A nanobody against the thiamine biosynthesis protein ThiS

The starting design is a nanobody (VHH) that sits against strands and neighbouring loops of ThiS, a thiamine biosynthesis protein from Anaerococcus, using all three CDRs and part of its framework.

Target sequence: MVLINGKEVKIKNEISLYEFLKENKFDPHFVAVEVNQELVKRENFKNFLVKDGYKVEVFSFVGGG

Starting nanobody: QVQLVETGGGLVQPGGSLKLSCAASGSTYSIVIMGWYRQAPGKQRELVATMFKGEPLFSEDSVKGRFTISRDNAKNTVYLQMNSLKPEDTAVYYCNAIVRAGGGRHYWGQGTQVTVSS

A model of the two together, with the target as the first chain:
């Protein structure tokens, strides 16, 4: 199980943070993300793997439109 | 639970500079992100720049190289240094804070007017 904003979700296999965000209905281009209390910069979203037991906190920016 | 107060807006000529300040008070220990948005007449509010704790995260392309976001962590204050101002920078500038609360809660200041005109 992985925590995302305090909610438990399950992952079958390790996936990129980019794909994890999309599966959980976030726009990767308009968020800031901490994993285990550490910022993951946007340029690393596609290369950062989310693993079982991780705590992910997603902070959405306000979009323009 | 968080109050934000912007200062530093005003009238300035093209090419001039302004430094905006946003002081946060209240339950500031939970603030994760502070930043600046702006809204010009007839337009939607747009993100200008954000800072995660002490690290800049985002800067809108049209202001890169001209605007610099910085933070005084001890005072829970963020700044927006605006240089080489243009008439198209005219807008109300809003301070924003995101706190740790159920996926991030936003707080807004009342805004400060920046007018760039001859």
């Amino acid at each position: 199980m992985v925590l995302i904003n305090g909610k438990e979700v399950k992952i079958k296999n390790e996936i990129s943070l980019y794909e994890f965000l999309k599966e959980n209905k976030f726009d990767p281009h308009f968020v800031a993300v901490e994993v285990n209390q550490e910022l993951v910069k946007r340029e690393n979203f596609k290369n950062f793997l989310v693993k079982d037991g991780y705590k992910v906190e997603v902070f959405s920016f306000v979009g323009g439109g | 639970q968080v109050q934000l107060v912007e200062t530093g807006g005003g009238l300035v000529q093209p090419g001039g500079s302004l430094k905006l300040s946003c002081a946060a008070s209240g339950s500031t220990y939970s603030i994760v992100i502070m930043g600046w948005y702006r809204q010009a007449p007839g337009k939607q509010r747009e993100l200008v720049a954000t800072m995660f704790k002490g690290e800049p995260l985002f800067s809108e392309d049209s202001v890169k190289g001209r605007f610099t976001i910085s933070r005084d962590n001890a005072k829970n204050t963020v700044y927006l240094q605006m240089n080489s101002l243009k008439p198209e920078d005219t807008a109300v500038y809003y301070c924003n804070a995101i706190v740790r609360a159920g996926g991030g809660r936003h707080y807004w200041g009342q805004g400060t007017q920046v007018t760039v005109s001859s």

Numbering is sequential along each chain and follows no antibody scheme. The nanobody's V32, I33 and I98 gather around target F59, while its I33, L47, T50, L57 and H106 surround target F61. Its F52 lies against target E34 and L39. Salt bridges join binder E55 to target K41 and binder R100 to target E34 and E57, and binder H106 hydrogen bonds to the backbone of target S60.

Nothing here is measured in a lab: both the structures and the effects of the swaps are computed predictions. Each candidate is made from, and compared with, the best design so far, called the parent sequence.

Candidate 1 carries A101S in CDR3, and the predicted effect is neutral. Neither alanine nor serine keeps a steady contact with the target, so the added hydroxyl has no partner there.

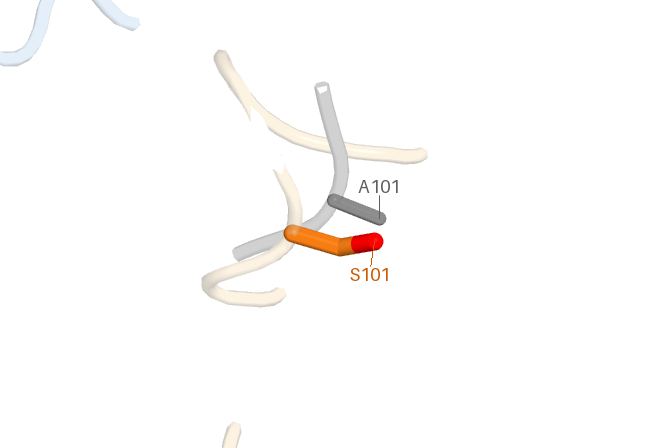
A101S, with no target residue near enough to draw; close-ups show the old side chain in gray, the new one in orange and any target residues in blue. Dashes in these pictures mark polar contacts in a single prediction; the text goes by what most predictions agree on, which may be fewer bonds.

Candidate 2 combines F58S in CDR2 with G103P in CDR3, and is expected to bind about as well as the parent sequence. Before and after, binder position 58 only grazes target R42, and position 103 only grazes target N5, V58 and F59. Nearby, target F61 trades contact with binder H106 for contact with I98.

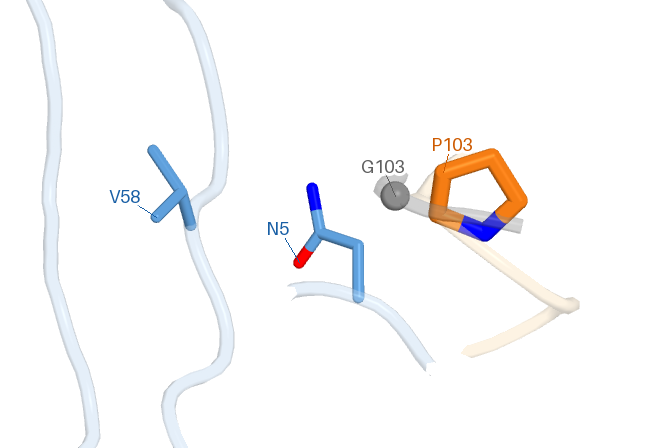
G103P, shown with target N5 and V58.

Candidate 3 makes the CDR2 swap L57F, with no real change in predicted binding. The ring keeps leucine's contacts with target L39 and F61 and adds A32 and R42. Binder F52 also reaches target A32, and binder F58 reaches target R42, but this broader contact brings no advantage.

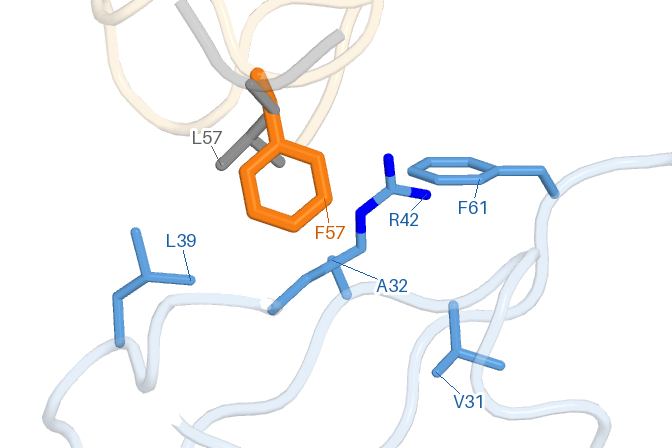
L57F among target V31, A32, L39, R42 and F61.

Candidate 4 tries L57T at the same position, and the result is a predicted gain. Leucine's hydrophobic contacts with target L39 and F61 give way to a backbone hydrogen bond to R42, in a target helix. Binder E55 now rests against target L39 and K41, and binder F58 against target F61. Since the new bond uses the backbone, the smaller side chain may help mainly by letting CDR2 settle differently. This becomes the parent sequence.

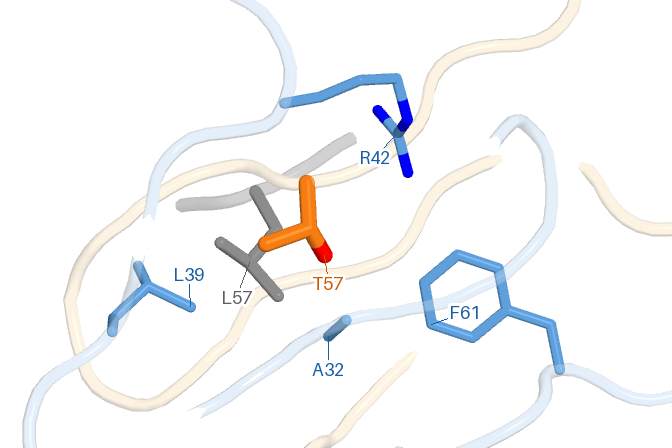
L57T, shown with target A32, L39, R42 and F61.

Candidate 5 pairs F52Y in CDR2 with A101S in CDR3, and is expected to be a stronger binder. Tyrosine keeps the ring against target E34 and L39 and adds a hydrogen bond to E34, whose carboxylate is a good acceptor for a hydroxyl. Binder I33 picks up target A32, while binder R100 loses its salt bridge to target E57. S101 still has no lasting contact and was neutral alone in the starting design, so tyrosine is the likelier cause. Both swaps are carried forward.

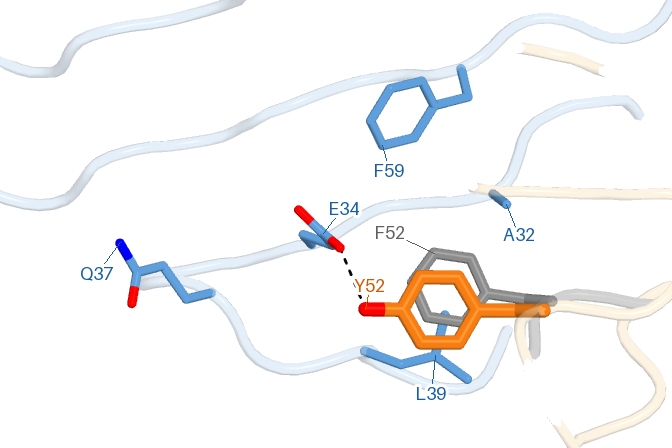
F52Y beside target A32, E34, Q37, L39 and F59.

Candidate 6 introduces F58V in CDR2 and gives a predicted loss. In the current parent sequence, binder F58 spans target F30 and F61, whereas valine reaches only F61. Binder I33 also loses target A32, and binder E55 and T57 lose target L39. Position 58 tolerated serine in candidate 2, when it was hardly engaged, so the ring seems to matter now that it lies against the target's aromatic side chains.

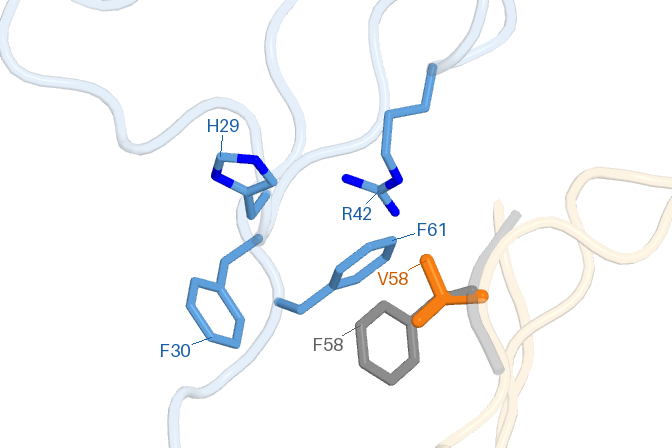
F58V with target H29, F30, R42 and F61.

For candidate 7, Y52R, the predicted effect is strongly negative. Arginine still lies along target E34 and L39, and a salt bridge to E34 replaces the hydrogen bond. Binder I33 loses target A32, although I98 gains target F61 and R100 regains target E57. The contacts do not account for so large a drop. Possibly a flexible, charged chain cannot fill this partly hydrophobic spot as a flat ring does.

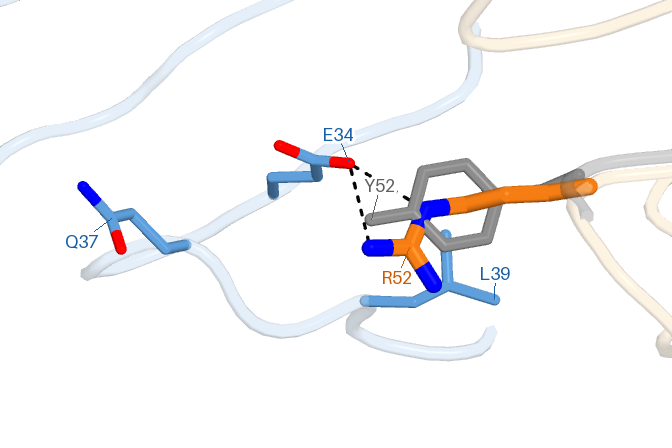
Y52R next to target E34, Q37 and L39.

Candidate 8 has G103S in CDR3, which leaves predicted binding about level. Glycine brushes target N5 and the stretch from E57 to S60, while serine holds no steady contact. Those light touches appear to contribute little in this parent sequence.

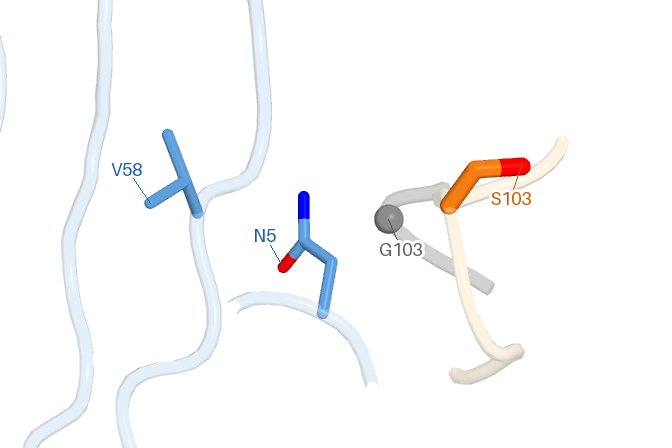
G103S, shown with target N5 and V58.

Candidate 9, with I98Y in CDR3, is expected to be a much weaker binder. Both side chains contact target F59. Binder R100 now also leans on F59, and binder I33 loses target A32. These small changes leave the size of the loss unexplained, though tyrosine may be too bulky for the space that isoleucine occupies.

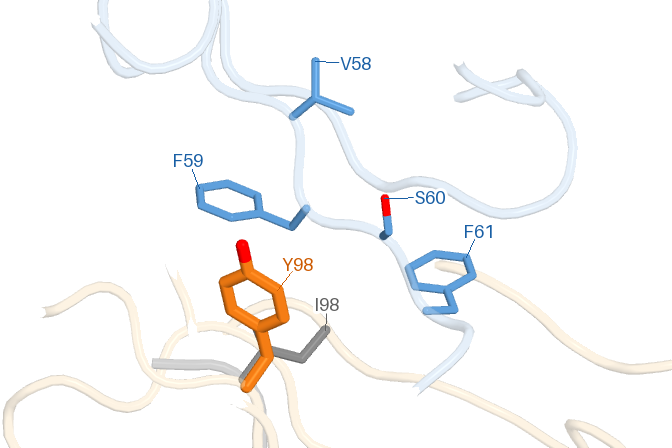
I98Y alongside target V58, F59, S60 and F61.

Candidate 10 makes the CDR3 swap R100G, and the predicted effect is positive. The salt bridge to target E34 disappears, and glycine only skims target F59. Further along the loop, however, the backbone of binder G102 now hydrogen bonds to target E57, and that of G103 to target N5 and E57. Losing the long side chain and gaining flexibility probably lets the loop lie closer to the target, which seems to outweigh the salt bridge. R100G joins the parent sequence.

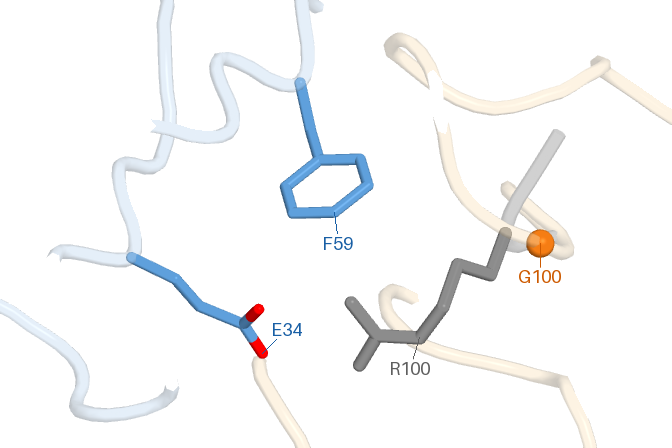
R100G with target E34 and F59.

Candidate 11 changes the next residue, S101Y, and predicted binding stays much the same. Serine only brushes target E57, whereas tyrosine lies against target E34, E57 and F59 and hydrogen bonds to E34. In exchange, binder E55 loses its close fit against target K41, and G103 loses its bond to target N5. The gains and losses may cancel.

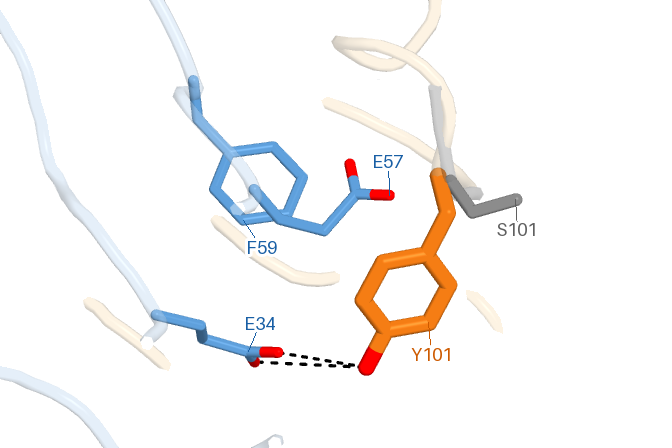
S101Y beside target E34, E57 and F59.

Candidate 12 carries R105K in CDR3, with a neutral predicted effect. The swap preserves the positive charge, and neither side chain has a stable partner on the target.

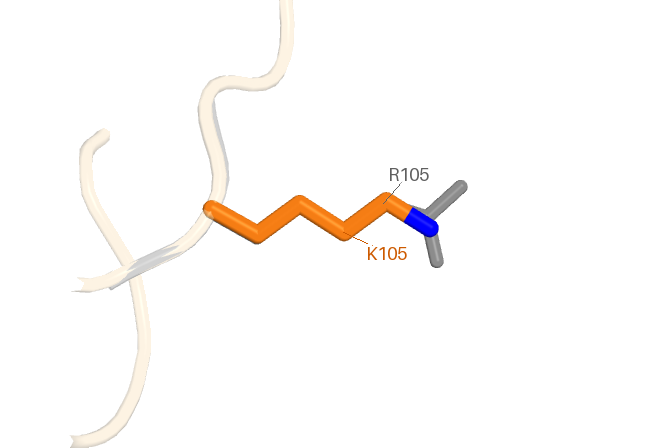
R105K, with no target residue close enough to show.

Candidate 13, S101T, brings neither a predicted gain nor a loss. Threonine adds a methyl group but, like serine, makes only glancing contact with target E57. The parent sequence keeps S101.

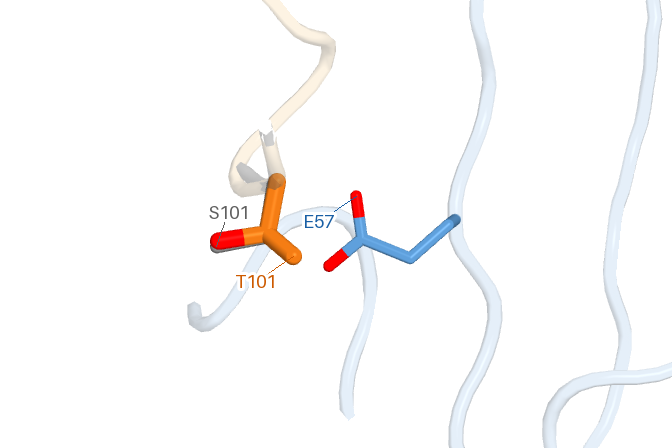
S101T near target E57.

Candidate 14 places V32L in CDR1 and is expected to be a weaker binder. Leucine touches target F59 as valine does, and nothing else is gained or lost, so the contacts offer no explanation. The shorter, beta-branched valine may simply fit better beside the ring.

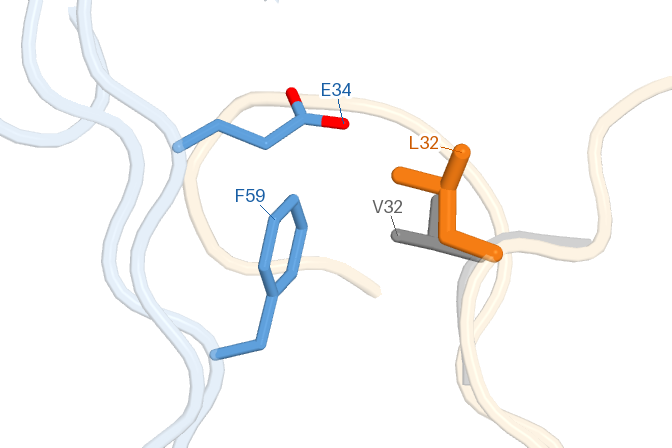
V32L with target E34 and F59.

Candidate 15 tries V32W, and this too is a predicted loss. Tryptophan keeps the contact with target F59 and extends to E34, while binder T57 gains target A32. Both larger replacements fare worse than valine, which suggests that a compact fit counts for more here than added surface.

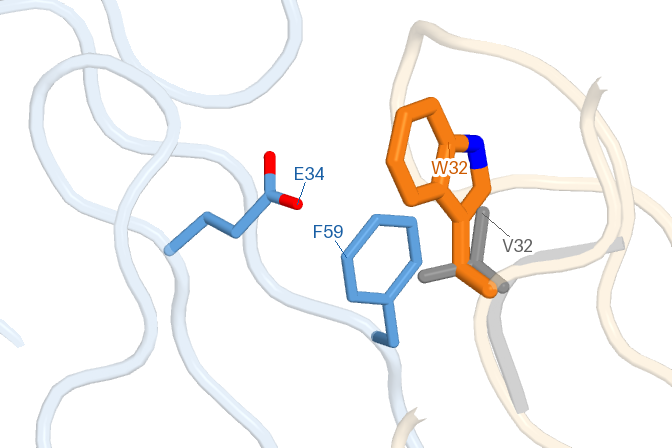
V32W with target E34 and F59.

Candidate 16 makes the CDR2 swap Y52T and shows a large predicted loss. Threonine still touches target L39 but gives up both the contact with E34 and the hydrogen bond to it. Binder G103 also loses its bond to target N5. A hydroxyl alone is apparently not enough without the ring that carries it out to the glutamate.

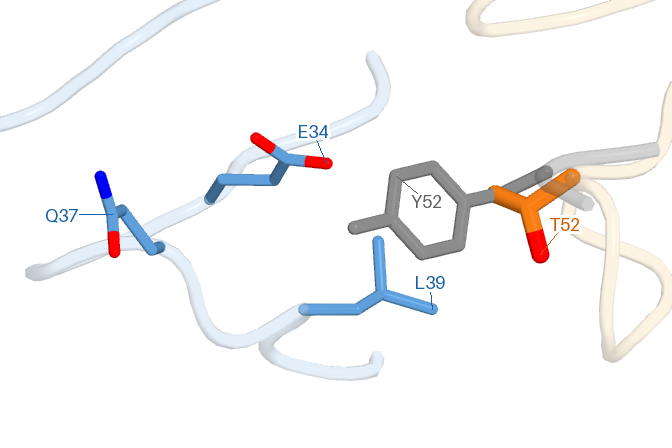
Y52T next to target E34, Q37 and L39.

Candidate 17 combines Y52I and F58I in CDR2, and the predicted effect is strongly negative. Binder I52 keeps target L39 but not E34, and I58 no longer holds target F30 or F61. The backbone bond from binder T57 to target R42 goes too, as does the close fit of binder E55 against target K41. New contacts, from binder Q44 to target G64 and a salt bridge from binder K53 to target E34, do not compensate. The loss cannot be divided between the swaps, though each removes a ring from the interface.

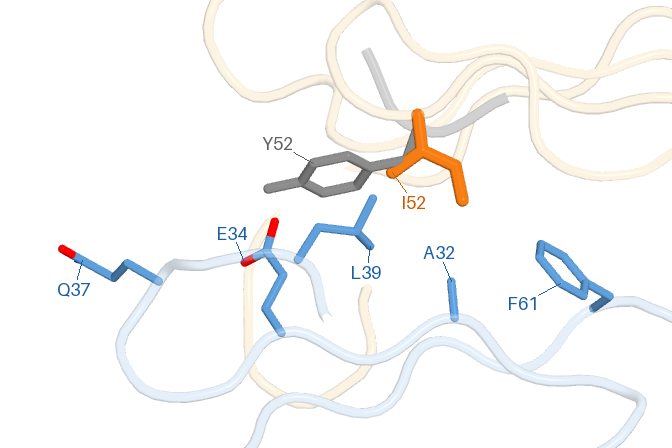
Y52I among target A32, E34, Q37, L39 and F61.

Candidate 18 has G104L in CDR3 and is expected to be a far weaker binder. Glycine only grazes target F59, and leucine finds no steady partner. The larger changes fall on its neighbours: binder G103 loses its backbone bonds to target N5 and E57, and I98 loses target F59, while S101 gains a hydrogen bond to target E57. Glycine at 104 probably permits a loop shape that leucine cannot adopt.

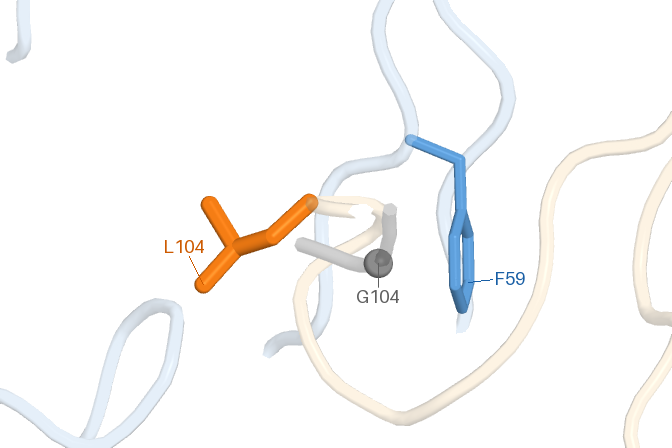
G104L, shown with target F59.

Candidate 19 pairs Y52V with T57Y in CDR2, giving a large predicted loss. Binder V52 touches target A32 and L39 but loses E34. Binder Y57 lies against target A32, R42 and F61, without threonine's contact with L39 or its backbone bond to R42. Binder F58 comes away from target F30 and F61, and I98 from target F59. A salt bridge from binder K53 to target E34 and a bond between the backbones of binder G103 and target V58 do not make up for this. Neither swap is tested alone, although every candidate that replaces Y52 fares much worse.

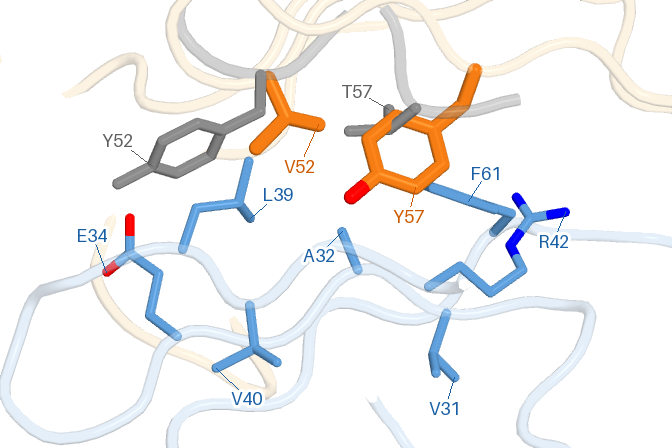
T57Y and Y52V with target V31, A32, E34, L39, V40, R42 and F61.

The best design overall is candidate 10, which carries F52Y, L57T, R100G and A101S. It is expected to be a much stronger binder than the starting design, and its interface is predicted with confidence.

Final nanobody: QVQLVETGGGLVQPGGSLKLSCAASGSTYSIVIMGWYRQAPGKQRELVATMYKGEPTFSEDSVKGRFTISRDNAKNTVYLQMNSLKPEDTAVYYCNAIVGSGGGRHYWGQGTQVTVSS

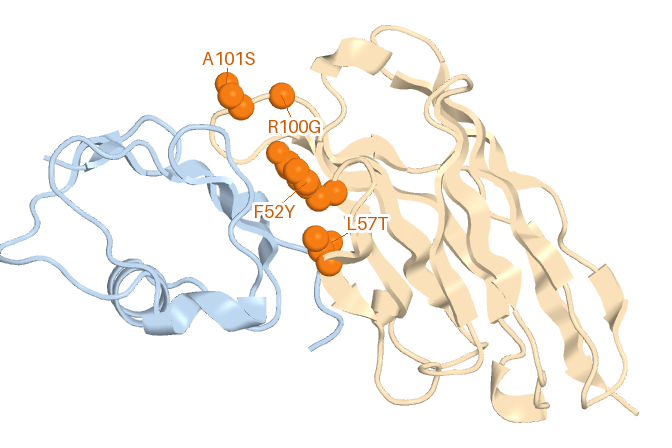
The whole final complex, with the target in pale blue, the binder in pale orange and the side chains that differ from the start as orange spheres.

Against this target, the predictions favor a close hydrophobic fit around F59 and F61. Binder V32, I33 and I98 cover target F59, with compact, branched side chains preferred at 32 and 98. Binder L47, T50 and F58 cover target F61, and the ring at 58 also reaches target F30. In the final model, binder Y37, H106 and W108 enclose target V62, with Y37 and H106 hydrogen bonding to the target backbone, and binder E55 pairs with target K41. No swap tests those four binder positions.

Around this core, the predictions favor tyrosine at binder position 52, where it both rests on target L39 and hydrogen bonds to target E34. They favor the small threonine at 57, with its backbone bond to target R42, and glycines at 100 and 104, which appear to let the CDR3 backbone reach target N5 and E57. Binder positions 101 and 105 tolerate the swaps tried. The changes to avoid are replacing Y52, even with a residue that forms a salt bridge, removing the ring at 58 once it is engaged, and adding bulk at 32, 98 or 104.